Q: A tryptophan sits on a helix beside a loop rich in charged residues, in a PIN domain-containing protein from Alphaproteobacteria. How does a nanobody meet that site?

Target: MRLLLDTHILLWATLATARLSRGERACLDAATEGVTVSAVALWELRLKWSTLHASGERKGPASPQVVAAAVEDIGWPMLPLLPRHAIAPLDPPLDHRDPFDELLLVQAQVEGCRLLTRDARLLGDPLAIGG

Starting nanobody: QVQLVESGGGLVQAGGSLRLSCAASGFTFSILFMHWYRQAPGKEREWVAAIDDSGGLTHYADSVKGRFTISRDNAKNTVYLQMNSLKPEDTAVYYCNVIVEEEEGIFTDYWGQGTQVTVSA

Predicted structure:
């Protein structure tokens, strides 16, 4: 099984592994065809890191620079955003139209990966896998 | 009140070593990450090192890899930065940064006042 990580799983896997469930860690360990990290996830981290709530708190806990350094240390390959990812329709479509969720699922569809996530809204998709 | 207090800065010759400390107190929320940043005069603040809540996961900027080591003592809520083989380019104010998740998706970063490190040629 080849895994693609959603942004929250990526964040925890690189910076706070205690936040991963036992099942999520087992999925990462059992990824015999490898774990891939999307550049789209780094861009989402960038937006959350640079964006504040109205009250001044951040929407994300880490800069993309920190996470990218961690991915390099672990040795997981980075999947770029390619034209085929931007063009391909998602089948089945998402009920919820978060552009980052849609892009990650399309990348999983095109590249033959399963998307590791804990988001209940995504776990109904046949490509999504939970821990 | 939330407090971050850095210490251990000073003047050192190139090739020397310093150990910085950052003591964290007054938090009612779980600390997610602890970082060191630095800012040289006229430059943007840059990330130096990160450590997770358990201390088992550490990451470094390329410019300091192999020379700097981050560690923490959770019993004291203190993070350390051991800086070896110091270069004049390491001259900066070093800041401790703590990230706290107050609610799901809501993050607050706290900063100390900084400690000056000056590395002479």
């Amino acid at each position: 099984m080849r895994l693609l990580l959603d942004t929250h799983i990526l964040l925890w896997a690189t910076l706070a592994t205690a936040r991963l469930s036992r099942g999520e860690r087992a999925c990462l360990d059992a990824a015999t065809e490898g774990v891939t990290v999307s550049a789209v996830a780094l861009w989402e981290l960038r937006l959350k890191w640079s964006t504040l709530h109205a009250s001044g708190e951040r929407k994300g806990p880490a800069s993309p620079q920190v996470v990218a350094a961690a991915v390099e240390d672990i040795g997981w390959p980075m999947l770029p955003l390619l034209p085929r990812h931007a063009i391909a329709p998602l089948d089945p479509p998402l009920d919820h139209r978060d552009p980052f969720d849609e892009l990650l699922l399309v990348q999983a569809q095109v590249e033959g990966c399963r998307l590791l996530t804990r988001d209940a809204r995504l776990l109904g998709d046949p490509l999504a896998i939970g821990g | 009140q939330v407090q971050l207090v850095e210490s251990g800065g000073g003047l050192v010759q190139a090739g020397g070593s310093l150990r910085l400390s950052c003591a964290a107190s007054g938090f009612t929320f779980s600390i997610l990450f602890m970082h060191w940043y630095r800012q040289a005069p006229g430059k943007e603040r840059e990330w130096v090192a990160a450590i997770d809540d358990s201390g088992g996961l550490t990451h470094y900027a390329d410019s300091v890899k192999g020379r700097f080591t981050i560690s923490r003592d959770n019993a004291k809520n203190t993070v350390y930065l051991q800086m070896n083989s110091l270069k004049p380019e390491d001259t900066a104010v070093y800041y401790c940064n703590v990230i706290v998740e107050e609610e799901e998706g809501i993050f607050t970063d706290y900063w100390g006042q900084g400690t000056q490190v000056t590395v002479s040629a």

A: Its CDR3 loop lies against that tryptophan, target Trp49, and the stretch from His53 to Pro61. CDR1, CDR2 and the framework cover neighbouring helices. Numbering is sequential along each chain, not an antibody scheme. All structures and outcomes here are computed predictions, not measurements.

Q: After p.Leu57Thr/p.Phe107Tyr/p.Asp109Phe in the nanobody, does binding go down?

A: Yes, predicted binding falls. Phe109 rests on target Trp49, Arg58 and Pro61 but cannot keep aspartate's salt bridge to Arg58. Tyr107 loses the backbone hydrogen bond to that arginine, and Thr57 only grazes target Thr14. The added aromatic contact probably fails to repay these losses.

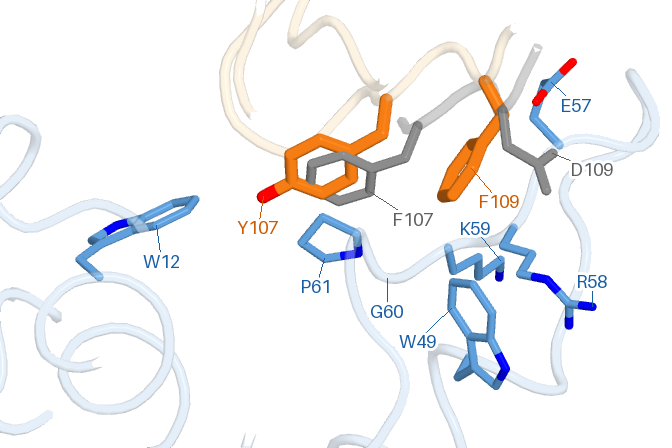
Substitutions p.Phe107Tyr/p.Asp109Phe, with old side chains gray, new ones orange, and target residues including Trp49, Arg58 and Pro61 blue. Dashes in these pictures mark polar contacts in a single prediction; the text follows the consensus of the predictions, so the two can differ.

Q: Is p.Gly105Asp/p.Ile106Val/p.Asp109Gln a better binder than the starting design?

A: Yes, it is predicted to be better, and all three carry forward. Gln109 trades the salt bridge for hydrogen bonds to the backbone of target Trp49, Arg58 and Lys59. Asp105 reaches target His8, while the smaller Val106 makes less contact. Glutamine's amide suits an exposed backbone, though no substitution earns the credit alone.

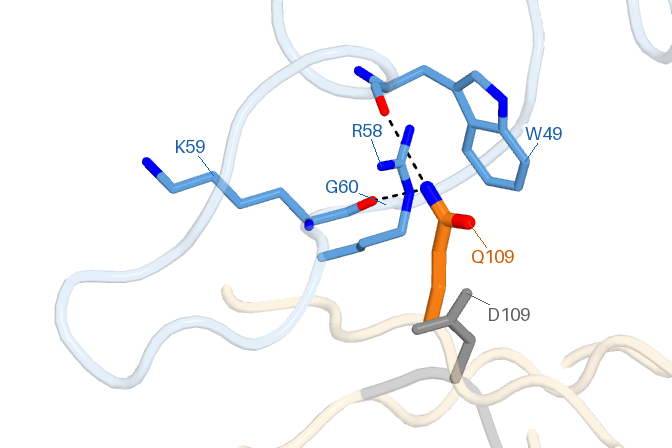
Substitution p.Asp109Gln beside target Trp49, Arg58 and Lys59.

Q: If p.Leu32Gly/p.Asp52Asn/p.Ile99Arg/p.Tyr110Leu were made, would binding suffer?

A: Yes, modelled binding suffers badly. Gly32 gives up target Trp12, and Leu110 loses a faint contact with target Glu57, although Asn52 settles against target Leu15. Arg99 still meets target Trp49 and Pro61, but places a charge against nonpolar rings, which may be costly.

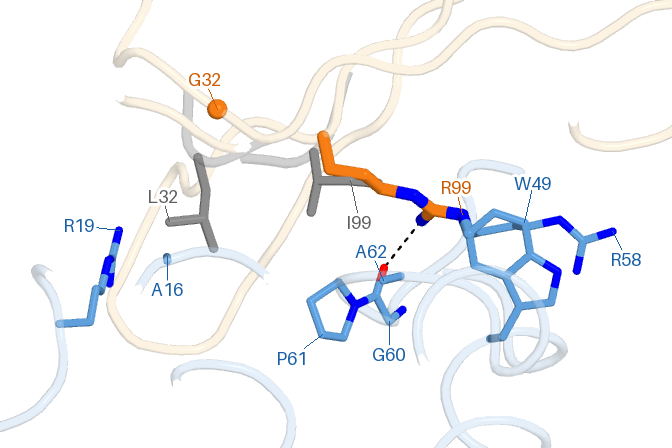
Substitutions p.Leu32Gly/p.Ile99Arg near target Arg19, Trp49 and Pro61.

Q: Would you call p.Phe33Tyr/p.Ile99Leu/p.Glu103Arg stronger or weaker?

A: Weaker, by prediction. Tyr33 gains a hydrogen bond to target Pro61's backbone but leaves Leu11 and Ala16. Leu99 loses target Trp49, and CDR3 loses hydrogen bonds to target His53. Position 103 has no stable contact either way.

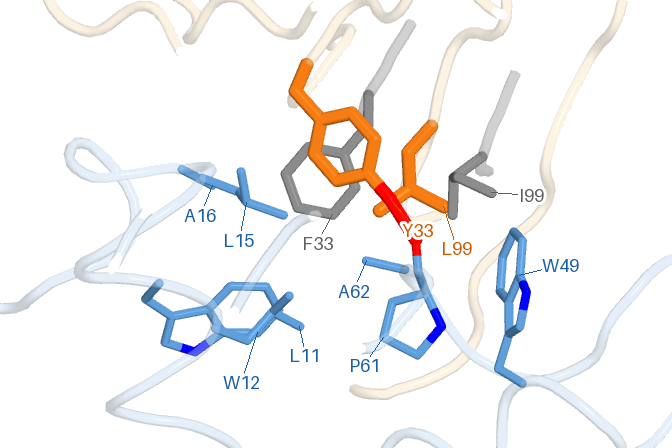
Substitutions p.Phe33Tyr/p.Ile99Leu near target Leu15, Trp49 and Pro61.

Q: After p.Ile31Tyr/p.Phe33Tyr/p.Ile99Leu, does binding drop?

A: Yes, it is expected to drop. Tyr33 keeps phenylalanine's contacts this time, and Tyr31 brushes target Arg19. Again Leu99 misses target Trp49 and binder Thr108 lets go of target His53, shared losses that may explain both steps.

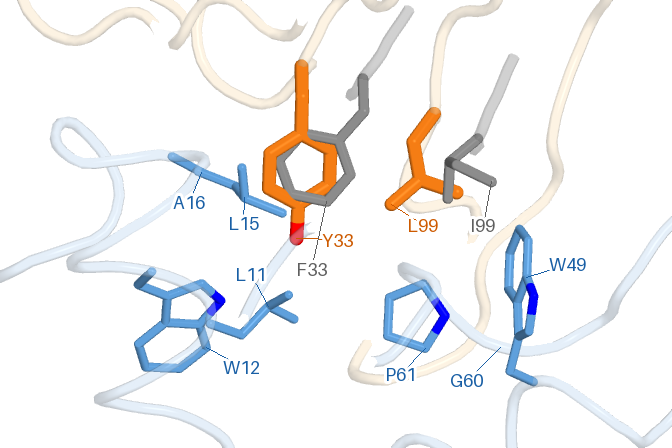
Substitutions p.Phe33Tyr/p.Ile99Leu with target Leu11, Leu15, Ala16, Trp49 and Pro61.

Q: Does p.Asp52Gly/p.Asp53Met/p.Asp105Gly beat the best design so far?

A: No, it is predicted to be far poorer, and cannot be placed reliably on the target. Asp52 and Asp53 lightly touched the target between Leu15 and Arg19, and Asp105 met target His8. Without a dependable structure, the cause stays open.

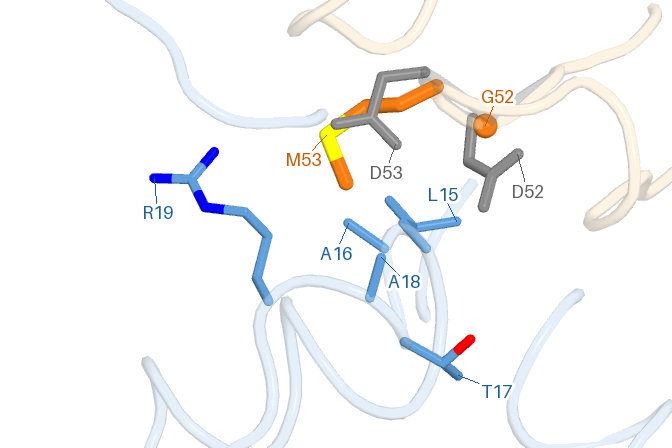
Substitutions p.Asp52Gly/p.Asp53Met, laid onto the earlier pose, beside target Leu15 to Arg19.

Q: Would binding suffer with p.Leu32Pro/p.Ala50Gly/p.Asn97Ser/p.Val106Phe?

A: Yes, severely in the prediction, with no trustworthy arrangement of the complex. Leu32 lay against target Trp12, while the other three only skimmed the target. Proline restricts the backbone and glycine loosens it, so altered loop shapes are one possible cause.

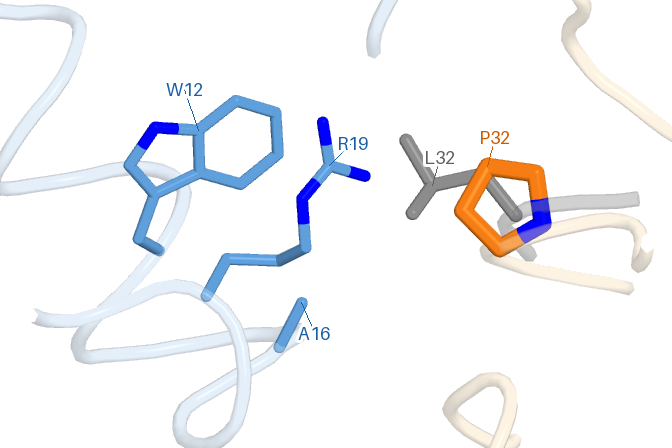
Substitution p.Leu32Pro, laid onto the earlier pose, near target Trp12, Ala16 and Arg19.

Q: Is p.Phe29Asn/p.Leu32Phe/p.Phe33Tyr/p.Glu102Arg stronger or weaker?

A: Stronger, as modelled, and all four carry forward. Glu102 sat near target Glu57, acid against acid, whereas Arg102 forms a salt bridge there. Phe32 lies on target Arg19 instead of Trp12, Tyr33 swaps target Leu11 for Pro61, and position 29 stays clear of the target. Binder Asp105 also gains a salt bridge to target Lys48. Better charge pairing plausibly contributes.

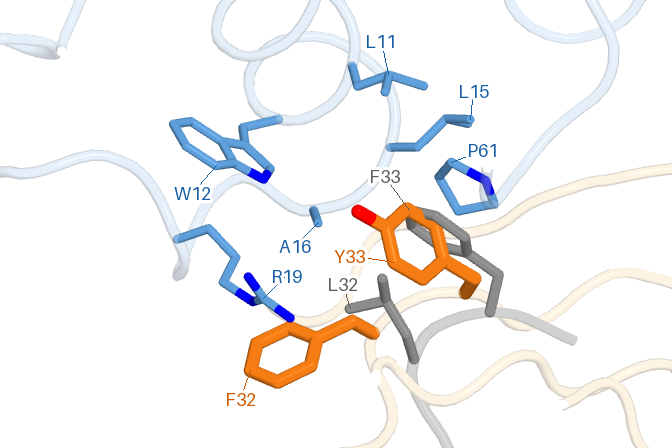
Substitutions p.Leu32Phe/p.Phe33Tyr near target Leu15, Ala16, Arg19 and Pro61.

Q: After p.Asp52Glu/p.Asp53Glu/p.Ile99Val/p.Thr108Asn, does binding go down?

A: Yes, computed binding declines, and the nanobody shifts. The aspartates hydrogen-bonded to target Thr17 and Ala18, and the glutamates lose those bonds, perhaps because they are too long. Val99 keeps isoleucine's partners and Asn108 adds a bond to target His53, but binder Asp105 loses its bridge to target Lys48.

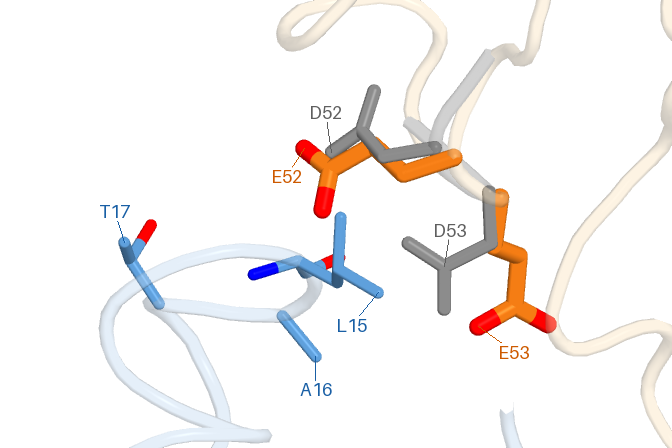
Substitutions p.Asp52Glu/p.Asp53Glu, with the old binder laid onto the new pose, beside target Leu15, Ala16 and Thr17.

Q: Is p.Tyr33Leu/p.Ile99Met/p.Glu101Lys a better binder than the best design so far?

A: No, they are predicted to be on par, so nothing carries forward. Leu33 keeps only target Leu15, and Lys101 replaces a salt bridge to target Arg19 with like charges. Met99 retains target Trp49 and Pro61, while binder Phe32 gains target Trp12 and Pro61. That extra packing may compensate, but the contacts do not fully explain the tie.

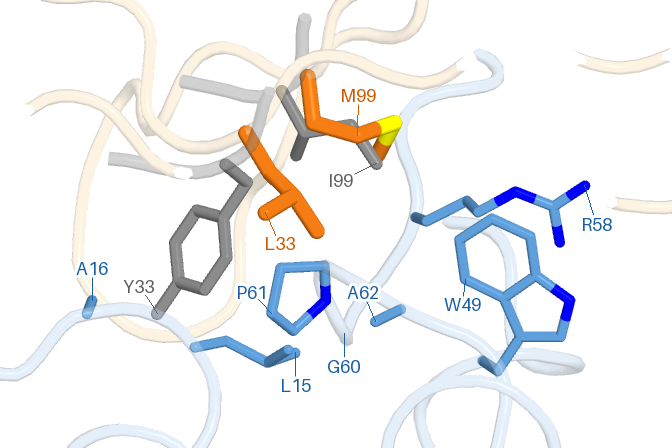
Substitutions p.Tyr33Leu/p.Ile99Met near target Leu15, Trp49 and Pro61.

Q: If p.Arg102Gly were made, would binding suffer?

A: Yes, it is expected to suffer. The salt bridge to target Glu57 disappears, and binder Asp105 and Val106 lose contacts with target His53. This lone substitution supports a role for arginine, though glycine's flexibility may also unsettle CDR3.

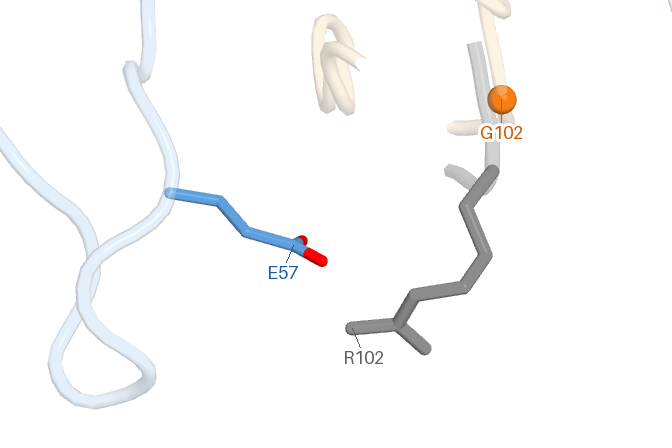
Substitution p.Arg102Gly opposite target Glu57.

Q: Would you call p.Ile99Leu alone stronger or weaker?

A: Stronger, by prediction, and it carries forward. Like isoleucine, Leu99 rests on target Trp49 and Pro61, and binder Gln109 gains a hydrogen bond and packing with target Arg58. In the earlier steps, with different neighbours, leucine missed Trp49, so its benefit seems to depend on its surroundings.

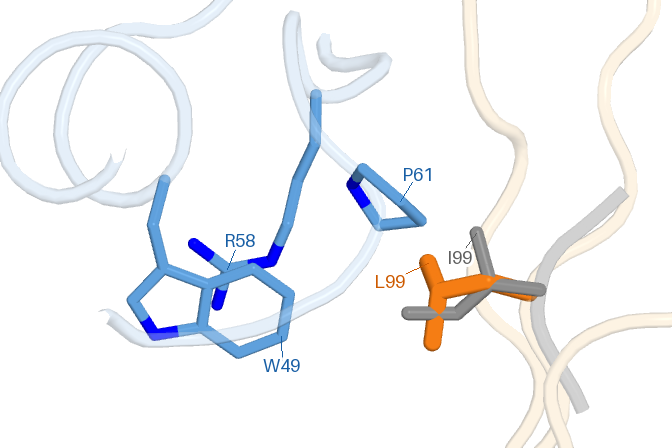
Substitution p.Ile99Leu beside target Trp49, Arg58 and Pro61.

Q: After p.Phe32Trp/p.His59Phe/p.Thr108Ile, does binding fall?

A: Yes, modelled binding falls sharply. Phe59 loses histidine's hydrogen bonds to target Asp73 and the Thr14 backbone, and Ile108 loses threonine's bond to target Glu57. Trp32 spreads over target Leu11, Trp12, Leu15 and Ala16, but added nonpolar contact apparently cannot replace the polar links.

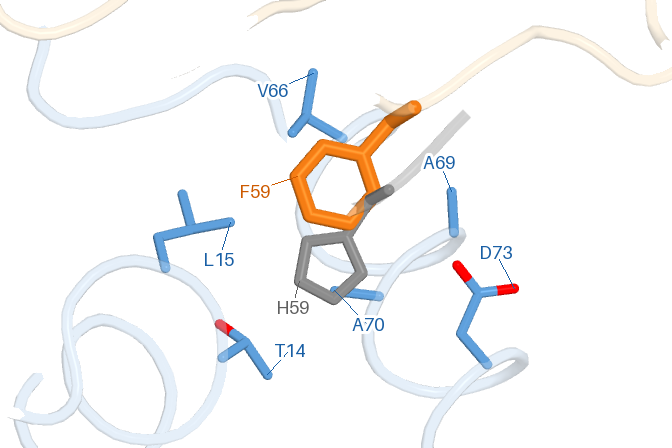
Substitution p.His59Phe among target Thr14, Val66, Ala70 and Asp73.

Q: Does p.Asp52Gln/p.Asp53Glu/p.Ser54Gly/p.Phe107Met improve on the best design so far?

A: No, it is predicted to be much poorer. Phe107 covered target Arg58 through Pro61 and bonded to the Arg58 backbone, whereas Met107 touches only Pro61. Gln52 bonds to target Leu15's backbone instead of Thr17, and positions 53 and 54 lose their light contacts. Both CDR2 and CDR3 may share the blame.

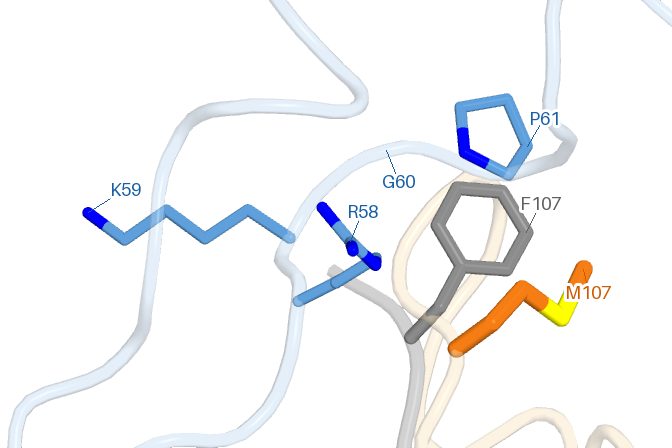
Substitution p.Phe107Met beside target Arg58, Lys59, Gly60 and Pro61.

Q: Would binding suffer with p.Asp52Leu?

A: Yes, in the prediction it would. Leu52 still meets target Leu15 but cannot hydrogen-bond to Thr17, and binder Phe32 and Tyr33 lose contacts nearby. A short polar side chain here probably helps seat CDR1 as well.

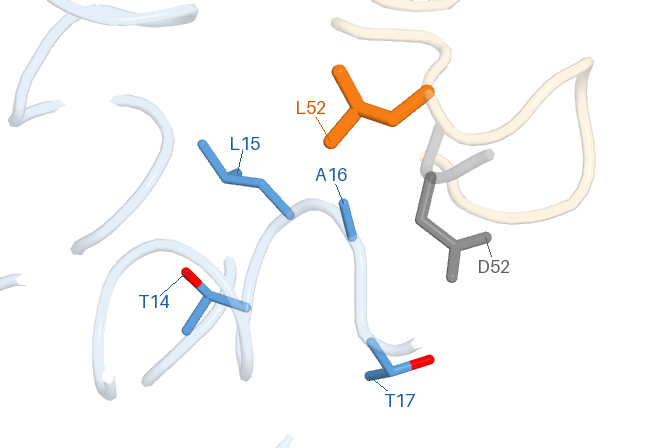
Substitution p.Asp52Leu beside target Leu15, Ala16 and Thr17.

Q: Which design comes out best overall?

A: The one carrying p.Phe29Asn/p.Leu32Phe/p.Phe33Tyr/p.Ile99Leu/p.Glu102Arg/p.Gly105Asp/p.Ile106Val/p.Asp109Gln. It is predicted to bind far better than the start, with a confidently modelled interface.

Final nanobody: QVQLVESGGGLVQAGGSLRLSCAASGFTNSIFYMHWYRQAPGKEREWVAAIDDSGGLTHYADSVKGRFTISRDNAKNTVYLQMNSLKPEDTAVYYCNVLVEREEDVFTQYWGQGTQVTVSA

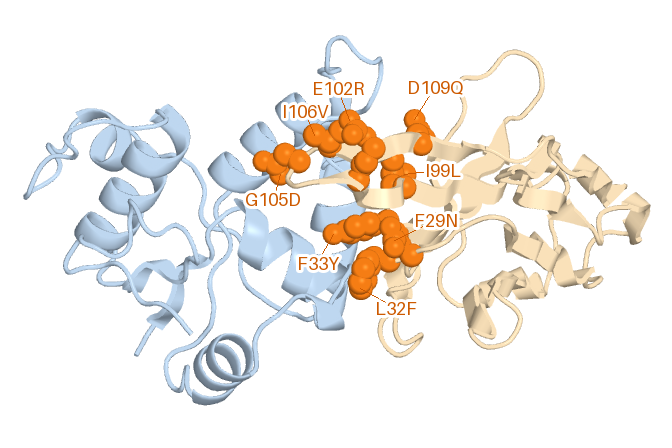
The whole final complex, with the target pale blue, the binder pale orange, and side chains that differ from the start as orange spheres.

Q: What does this target want from a binder?

A: The predictions favor nonpolar packing around target Trp49 and Pro61, ringed by matched polar contacts. In the binder, that means leucine at 99, phenylalanine at 107 along the target loop, and aromatics at 32 and 33 over target Leu15, Ala16 and Arg19. Framework Trp47 covers target Val66 and Ala69.

Around these, they favor binder Arg102 opposite target Glu57, Asp105 by Lys48, Gln109 by Arg58, and Asp52 by Thr17. Binder His59 and Lys65 hold target Asp73, and Thr108 bonds to Glu57. Single substitutions support only positions 52, 99 and 102, so the rest is less certain.

The predictions argue against trading hydrogen bonds for hydrophobic bulk at 52, 59 or 108, lengthening the CDR2 aspartates, placing a charge at 99, or putting glycine at 102 or glycine or proline at 32.